Side-chain substitutions in a nanobody against an SgcJ/EcaC family oxidoreductase

The target is an SgcJ/EcaC family oxidoreductase from Phenylobacterium sp.

Target sequence, possibly a single domain: MTQDIVRAVHAQWAAAFAKSDIEALVALHSTHALFLGSTPALRQGPDGVRAYFKALPPLDRPQAAFSEIVATPLGEDVINLAGIVTFTVGDHPPGRRRLSQVLVREDGVWRIAAHHVSPEN

Starting nanobody, numbered sequentially like the target: QVQLVESGGRLVQTGGSLRLSCAASGDISNITDMGWFRQAPGKEREFVAAINLRNGKLYYADSVAGRFTISRDNAKNTVALQMNSLKPEDTAIYYCAAQDRRKDFLKYPYWGQGTQVTVSS

Computed backbone of the complex, before any changes:
């Protein structure tokens, strides 16, 4: 149920990230998305999410792995979650980030309405 | 420490060509990527092009693809940016930057001083 929804959203996110598929990543986000990635600026909506990923340098063989996820439903259409996302890019050490997200159901589709990552330390 | 020194920036006419060069020195054994960013007045610094020094893979921003070519000379620890079909929109300070395989994949710890490119109409 809740965990299956979260795993499906995260699997799609990881797949899109691995392909550097910016439009697939954008499509996972709500029209009302508030996005705080690894850069300082707050990004808003699909256009904001697109701008975030386009501003990143191209990534060599990127991968994302989600772990330690705690998810709590806040009604039928909202899931609150936190945990870890670990990025692996080229020869760099794994980059662990603390993750917080809110998922919302929009027209039967679960999307990310809030996204925040921060360094684990 | 790592030092990056750019050269080659100057004034050119629209449609012209220019070659930028970046020489790396110091403790360069852990550099993974070398590349170019640019910043026009009042705008955010943006990615232009990079080369992965271990596998030779080339990366270009959409705005310069097909017009700019990045290359390297391993014997001289030099990366060059050949800029063709220049437009006034390419006017910016161009910075050489490098990643370190020991650091987070989003960090570019090493930056040159910048070289001014001006494209007149």
């Amino acid at each position: 149920m809740t965990q299956d929804i979260v795993r499906a959203v995260h699997a799609q996110w990881a797949a899109a990230f691995a392909k550097s598929d910016i439009e697939a990543l954008v499509a996972l986000h709500s029209t009302h998305a508030l996005f705080l990635g690894s850069t300082p600026a707050l990004r808003q909506g699909p256009d904001g999410v697109r701008a975030y990923f386009k501003a990143l340098p191209p990534l060599d063989r990127p991968q994302a792995a989600f772990s330690e996820i705690v998810a709590t439903p806040l009604g039928e259409d909202v899931i609150n979650l936190a945990g870890i996302v670990t990025f692996t890019v080229g020869d760099h050490p794994p980059g662990r980030r603390r993750l917080s997200q809110v998922l919302v159901r929009e027209d039967g589709v679960w999307r990310i309405a809030a996204h925040h990552v921060s360094p684990e330390n | 420490q790592v030092q990056l020194v750019e050269s080659g920036g100057r004034l050119v006419q629209t449609g012209g060509s220019l070659r930028l060069s970046c020489a790396a020195s110091g403790d360069i054994s852990n550099i993974t990527d070398m590349g170019w960013f640019r910043q026009a007045p009042g705008k955010e610094r943006e990615f232009v092009a990079a080369i992965n020094l271990r596998n030779g893979k080339l990366y270009y921003a959409d705005s310069v693809a097909g017009r700019f070519t990045i290359s390297r000379d391993n014997a001289k620890n030099t990366v060059a940016l050949q800029m063709n079909s220049l437009k006034p929109e390419d006017t910016a300070i161009y910075y050489c930057a490098a990643q370190d395989r020991r650091k987070d994949f989003l960090k570019y710890p090493y930056w040159g001083q910048g070289t001014q490119v001006t494209v007149s109409s």

All structures and binding effects here come from computation rather than measurement.

The first candidate changes the nanobody's tyrosine 59 to histidine in CDR2, plus aspartate 104 to threonine and tyrosine 108 to valine in CDR3. The tyrosines rest on the target's Pro58 and Pro57 respectively, and the aspartate forms a salt bridge with its Arg97. Here's the takeaway: predicted binding deteriorates sharply. No reliable binding pose emerges, perhaps because a charge pair and two broad ring surfaces go at once. The starting design remains the template, meaning the best design so far.

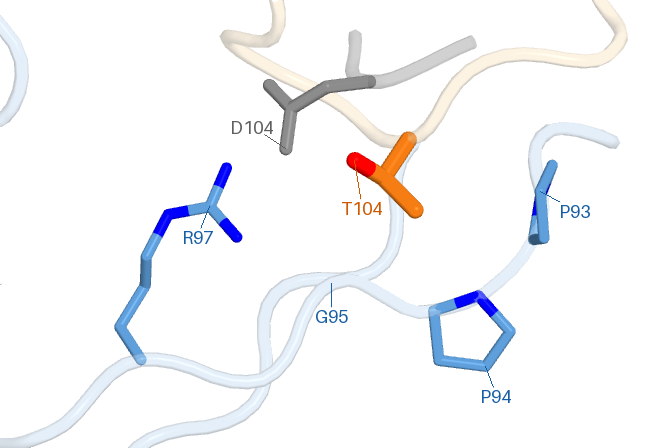
Aspartate 104 to threonine near target Pro93, Gly95 and Arg97, with the old side chain gray, the new one orange and the target blue. Throughout, dashed lines are the polar contacts of just the one model drawn; the text counts only contacts that most of the models share.

Next come arginine 54 to phenylalanine, aspartate 104 to leucine and phenylalanine 105 to tyrosine. In CDR2, Arg54 pairs with the target's Asp91, while CDR3's Phe105 sits against its Leu59, Phe87, Val89 and His92. There is reason to expect much weaker binding. The pose is uncertain, but giving up salt bridges while adding a hydroxyl beside a greasy patch is plausibly costly.

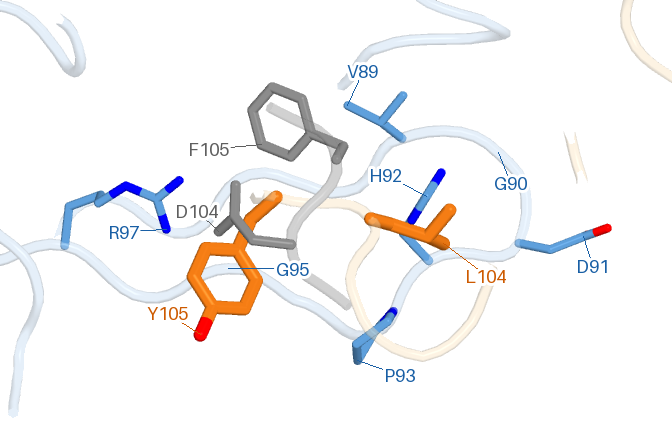
Phenylalanine 105 to tyrosine and aspartate 104 to leucine, overlaid on the earlier pose near target Val89, His92 and Arg97.

Another candidate combines aspartate 104 to tryptophan, phenylalanine 105 to tryptophan and tyrosine 108 to phenylalanine, replacing the partners of the target's Arg97, Phe87 patch and Pro57. Applied to the template, these are predicted to disfavor binding heavily. The complex cannot be modelled reliably; adjacent tryptophans may crowd the loop, and neither supplies a negative charge.

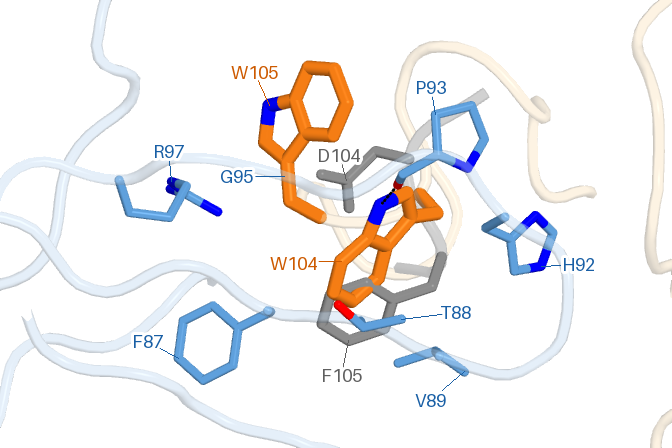
Aspartate 104 and phenylalanine 105 to tryptophan, near target Phe87, Val89, His92 and Arg97.

Now take arginine 101 to lysine, aspartate 104 to glutamate and phenylalanine 105 to isoleucine. Arg101, also in CDR3, only grazes the target's Asp91, His92 and Pro93. Of the two, template and variant, neither is the clearly better predicted binder, so the template stays. Glu104 keeps the bridge to target Arg97, Ile105 holds the patch except for Leu59, and Lys101 makes a backbone hydrogen bond to His92. The nanobody's Phe37, Leu106 and Lys107 also gain contacts with target Pro57, Phe87 and the Ser38 backbone, respectively. Preserving each side chain's character probably explains the tolerance.

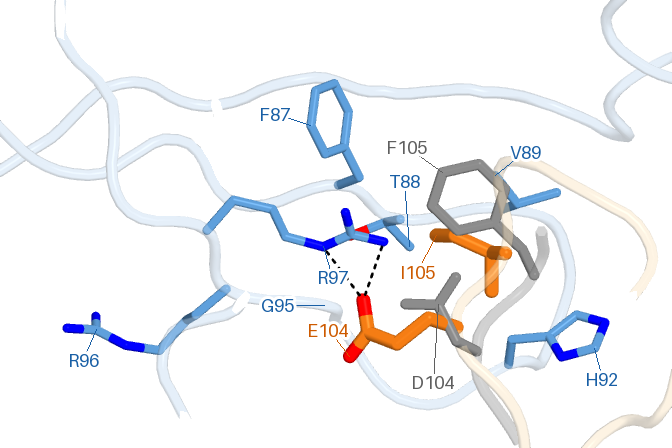
Phenylalanine 105 to isoleucine and aspartate 104 to glutamate, near target Phe87, Val89, His92 and Arg97.

Staying in CDR3, we have arginine 102 to asparagine, aspartate 104 to proline and leucine 106 to tyrosine. Besides the aspartate's bridge, this affects Arg102's faint contact with target Pro93 and Leu106's packing against target Ser38. The binder ends up binding far worse in the prediction, without a trustworthy pose. Proline removes the charge and restricts the backbone, though its share of the loss is unknown.

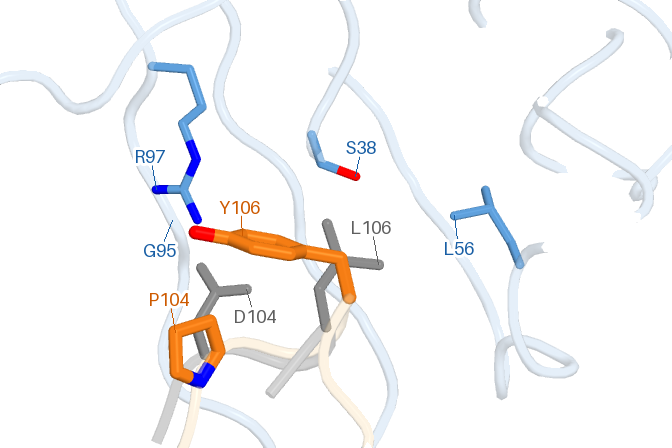
Leucine 106 to tyrosine and aspartate 104 to proline, near target Ser38, Leu56 and Arg97.

Arginine 54 to tyrosine with phenylalanine 105 to leucine alters the partners of the target's Asp91 and hydrophobic patch. This variant is modelled to engage the target much less strongly than the template does. Its placement is unresolved. Since isoleucine at 105 is tolerated in another combination, losing the ring alone is an unconvincing explanation.

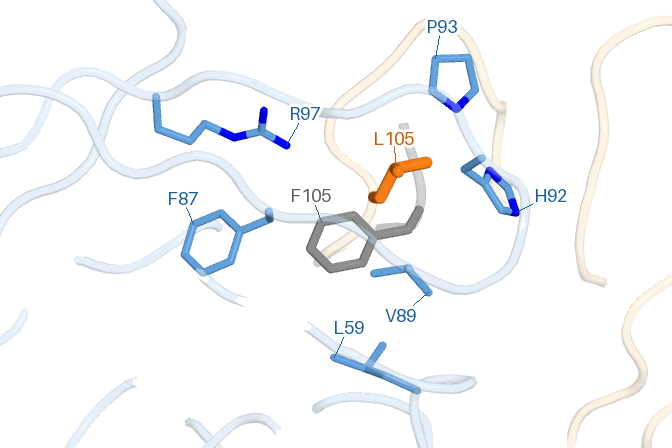
Phenylalanine 105 to leucine, near target Leu59, Phe87, Val89 and His92.

The next candidate carries arginine 54 to phenylalanine, tyrosine 59 to aspartate and arginine 102 to isoleucine, at positions facing target Asp91, Pro58 and, loosely, Pro93. The takeaway is that computed binding deteriorates badly. No dependable pose is found. Removing positive charges and adding a negative one may suit this surface poorly, given the target's Asp60 and Asp91.

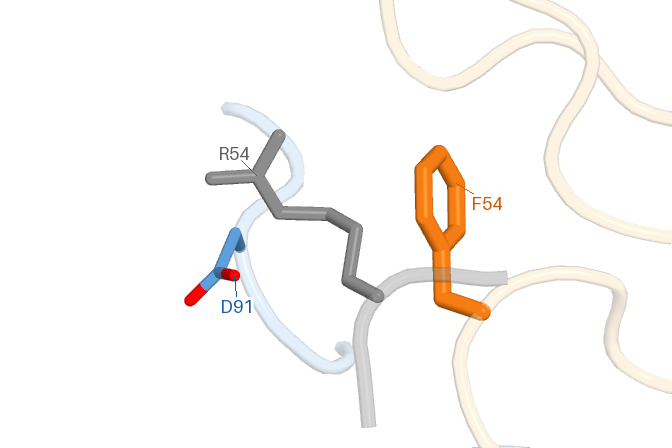
Arginine 54 to phenylalanine, near target Asp91.

Arginine 101 to tyrosine comes alone, at the light contact with the target's Asp91 to Pro93 loop. There is reason to expect that it makes binding weaker. The geometry is uncertain, but a rigid ring may fit here less easily than flexible arginine or lysine.

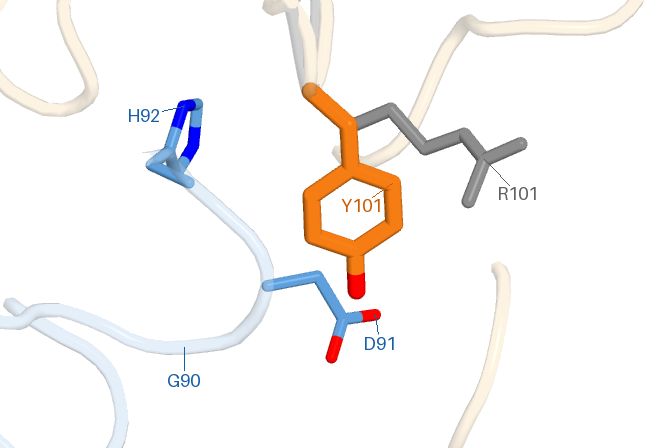
Arginine 101 to tyrosine, overlaid on the earlier pose near target Gly90, Asp91 and His92.

Then come asparagine 52 to glutamate, aspartate 100 to threonine and phenylalanine 105 to tyrosine. CDR2's Asn52 brushes target Asp60, CDR3's Asp100 has a backbone hydrogen bond to target His92, and Phe105 covers the hydrophobic patch. Applied to the template, the set strongly disfavors predicted binding. With no settled pose, repulsion from the target's Asp60 and a poorly accommodated hydroxyl are only suspects.

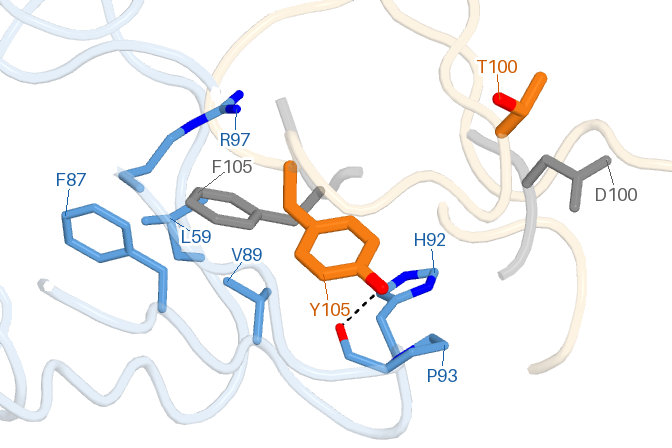
Phenylalanine 105 to tyrosine and aspartate 100 to threonine, near target Phe87, Val89 and His92.

Tyrosine 59 to glutamine, by itself, replaces the ring lying against target Pro58. Of the two, the better predicted binder is the template. The variant cannot be placed with confidence. Aromatic faces stack well on proline, and a flexible amide is probably a poor substitute.

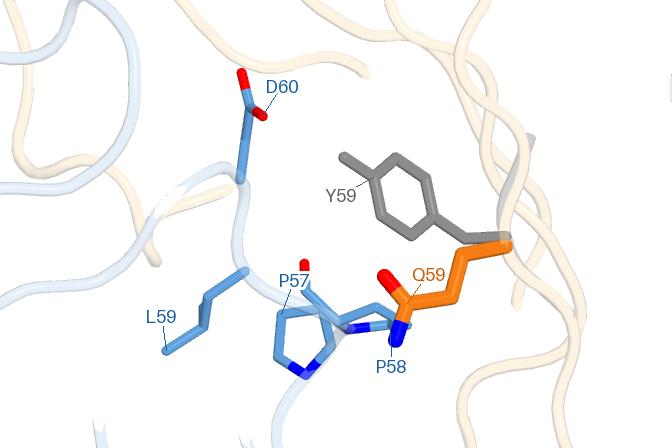
Tyrosine 59 to glutamine, overlaid on the earlier pose near target Pro57, Pro58 and Asp60.

As for tyrosine 59 to aspartate with arginine 101 to tyrosine, at the contacts with target Pro58 and the His92 loop, the binder is expected to bind far worse. Again the pose is unreliable. Tyr101 is already unfavorable alone, and losing the ring at 59 probably adds to that.

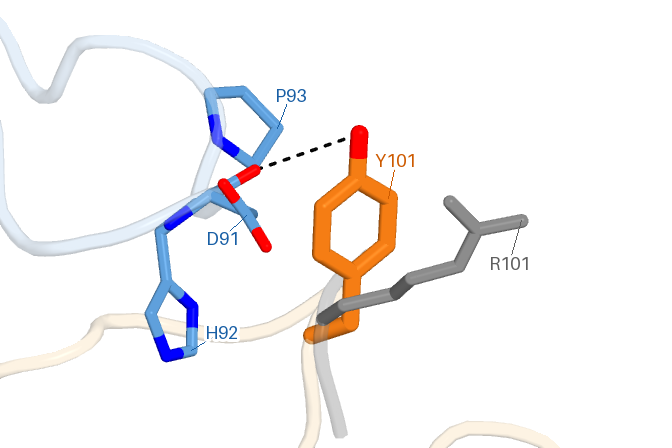
Arginine 101 to tyrosine, near target Asp91, His92 and Pro93.

Consider arginine 101 to leucine, phenylalanine 105 to proline and leucine 106 to tryptophan. The old residues respectively skim the target's His92 loop, cover its hydrophobic patch and touch its Ser38. The variant is predicted to engage the target more strongly, and becomes the template. Leu101 lies against target Asp91 and His92, with a backbone hydrogen bond to the latter, while Asp100's bond to His92 disappears. Pro105 retains target Val89 and His92, Trp106 spreads across Phe17, Ser38, Leu56, Leu59 and Phe87, and the framework's Phe37 meets target Pro57. A smaller residue at 105 may make room for tryptophan to fill this mostly nonpolar site, but no substitution can be credited individually.

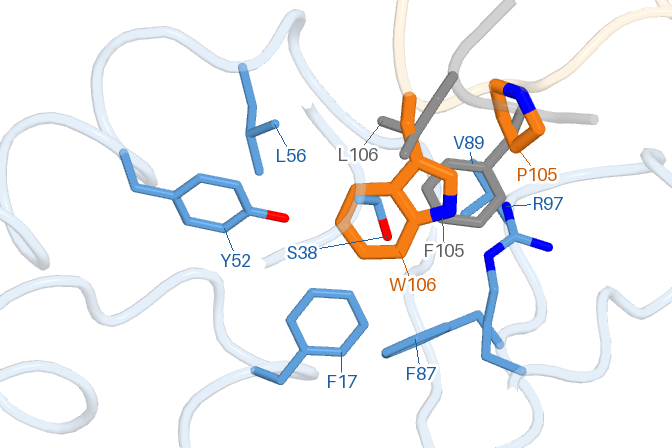
Leucine 106 to tryptophan and phenylalanine 105 to proline, near target Phe17, Ser38, Leu56, Phe87 and Val89.

On that template come aspartate 33 to asparagine and tyrosine 108 to serine. Asp33, in CDR1, has no steady target contact, and Tyr108 leans on target Pro57. The takeaway here is that predicted binding improves, so both carry forward. Asn33 and Ser108 only graze target Pro58 and Pro57, respectively. However, the nanobody's Phe37 reaches target Leu56, and its Gln99 stops packing against His92, settling against Pro57 and hydrogen bonding to the Pro58 backbone. Less bulk and charge may let the target's proline loop seat better. The Arg54 bridge to target Asp91 is lost, so it seems dispensable here.

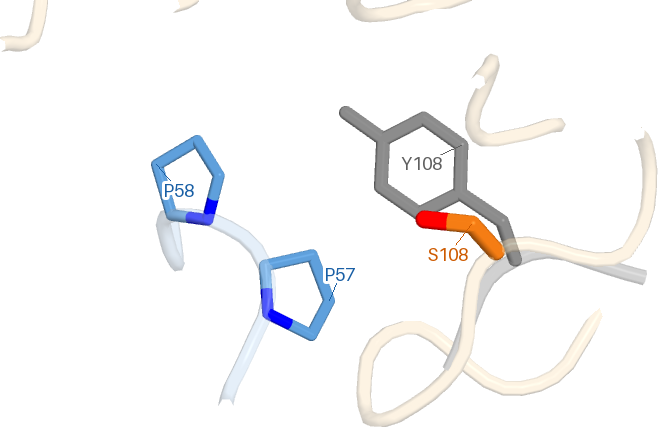
Tyrosine 108 to serine, near target Pro57 and Pro58.

Asparagine 33 to leucine and asparagine 55 to glutamine, the latter in CDR2, change light contacts with target Pro58 and Asp60. There is reason to expect weaker binding than the template's. Leu33 does pack against target Pro58, and Gln55 skims Asp60 and Arg61, but the nanobody's Gln99 loses its bond to the Pro58 backbone. The added packing may not repay that loss.

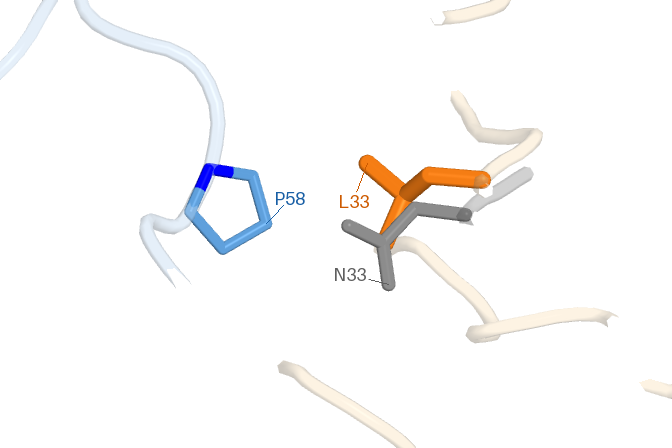
Asparagine 33 to leucine, near target Pro58.

Asparagine 33 to leucine returns with tyrosine 59 to phenylalanine and aspartate 100 to methionine. The first two positions flank target Pro58, and Asp100 now only brushes His92. Applied to the template, these greatly disfavor computed binding. Leu33 meets target Pro58, Phe59 meets Pro58 and Asp60, and Met100 stays marginal. The nanobody's Thr32 and Arg102 gain contacts with target His92, and its Lys57 pairs with Asp60. Yet Gln99 lets go of target Pro57 and Pro58, and Leu101 loses its bond to His92, suggesting those anchors outweigh the newcomers.

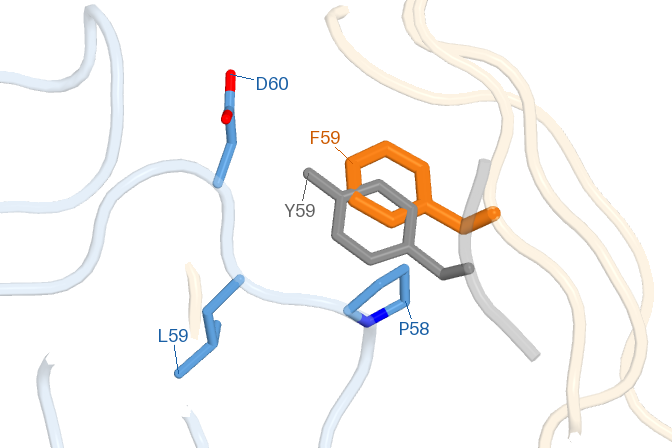
Tyrosine 59 to phenylalanine, near target Pro58, Leu59 and Asp60.

Isoleucine 28 to leucine changes a CDR1 residue with no persistent target contact. Of the two, the variant is the better predicted binder by a wide margin, and it becomes the template. Leu28 makes no steady contact either, so its contacts do not explain the gain. An effect on loop shape is one possibility.

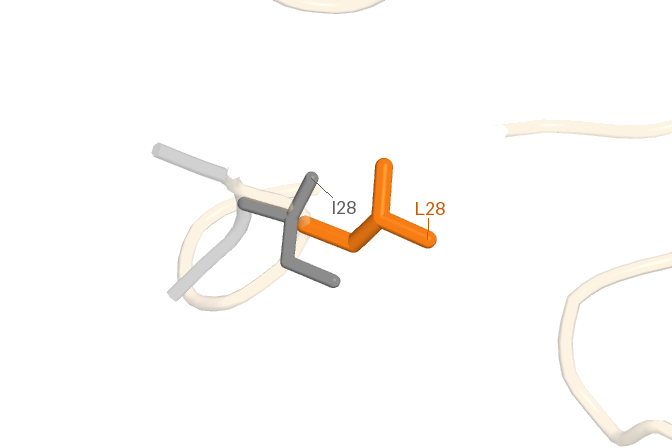
Isoleucine 28 to leucine, with no target residue close enough to draw.

Next are tyrosine 59 to tryptophan, aspartate 100 to lysine and proline 105 to valine. In this template Tyr59 both covers target Pro58 and hydrogen bonds to Asp60, while Asp100 grazes His92 and Pro105 rests on Val89 and His92. The binder ends up far worse in predicted binding, with no credible pose. The lost hydroxyl, reversed charge and freer backbone could each contribute.

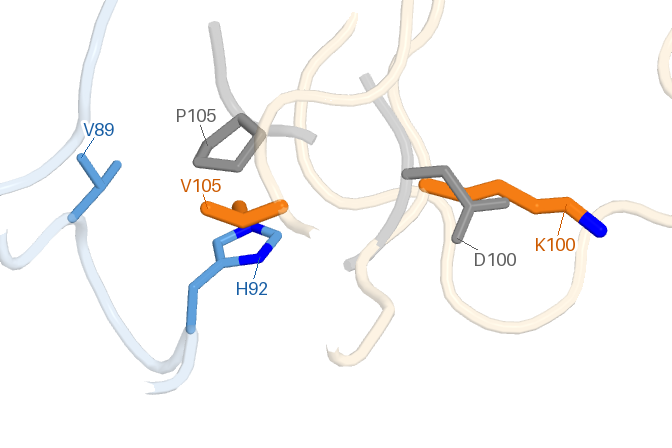
Proline 105 to valine and aspartate 100 to lysine, overlaid on the earlier pose near target Val89 and His92.

Another candidate has tyrosine 59 to methionine, glutamine 99 to leucine and serine 108 to valine. All three old residues touch the target's Pro57 to Asp60 stretch, Ser108 only faintly. The variant is expected to engage the target far less strongly than the template does. Its pose is undetermined, but these nonpolar side chains cannot reproduce the hydrogen bonds to target Asp60 and the Pro58 backbone.

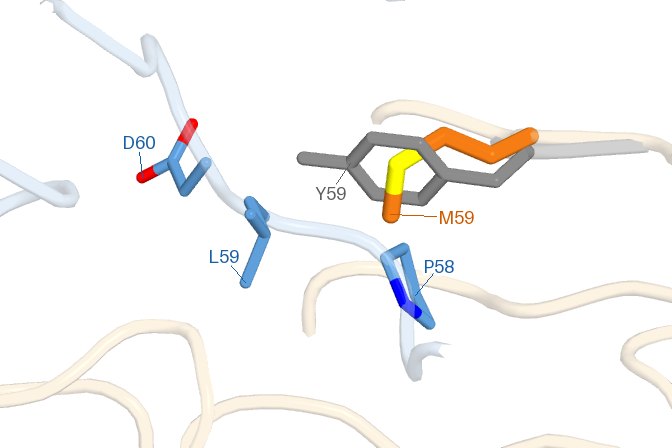
Tyrosine 59 to methionine, overlaid on the earlier pose near target Pro58, Leu59 and Asp60.

The best design overall carries Leu28, Asn33, Leu101, Pro105, Trp106 and Ser108. It has a confidently modelled interface and far better predicted binding than the start.

Final sequence: QVQLVESGGRLVQTGGSLRLSCAASGDLSNITNMGWFRQAPGKEREFVAAINLRNGKLYYADSVAGRFTISRDNAKNTVALQMNSLKPEDTAIYYCAAQDLRKDPWKSPYWGQGTQVTVSS

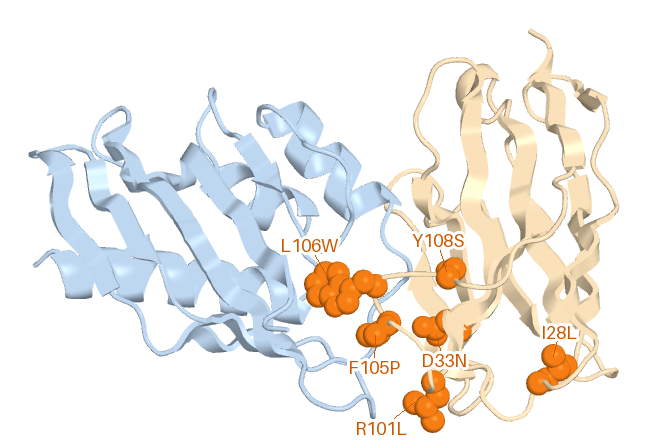
The final complex, with the target pale blue, the binder pale orange and side chains that differ from the start as orange spheres.

The predictions favor a binder that surrounds the target's Pro57 and Pro58 with rings and neutral hydrogen-bonding groups. Here that means Phe37, Phe47 and Tyr59, alongside small Ala50, with Asn33 and Gln99 bonding to the Pro58 backbone and Tyr59 to target Asp60. The framework contributes further, with Glu44 pairing with target Arg43, and Glu46 and Phe47 meeting target Lys54.

In CDR3, they favor tryptophan at 106 for the target's Phe17, Leu56, Leu59 and Phe87, together with compact proline at 105 against Val89 and His92. Leucine at 101 suits the His92 loop, where it and Lys103 make backbone hydrogen bonds. Serine at 108 is favored in combination with Asn33, and leucine at 28 for unexplained reasons.

The predictions argue against replacing Tyr59, putting tyrosine at 101, enlarging the ring at 105 or trading the hydrogen bonds around target Pro58 for hydrophobic bulk. Keeping 104 acidic also looks prudent, although it is never changed alone and its bridge to target Arg97 is not among the final design's contacts.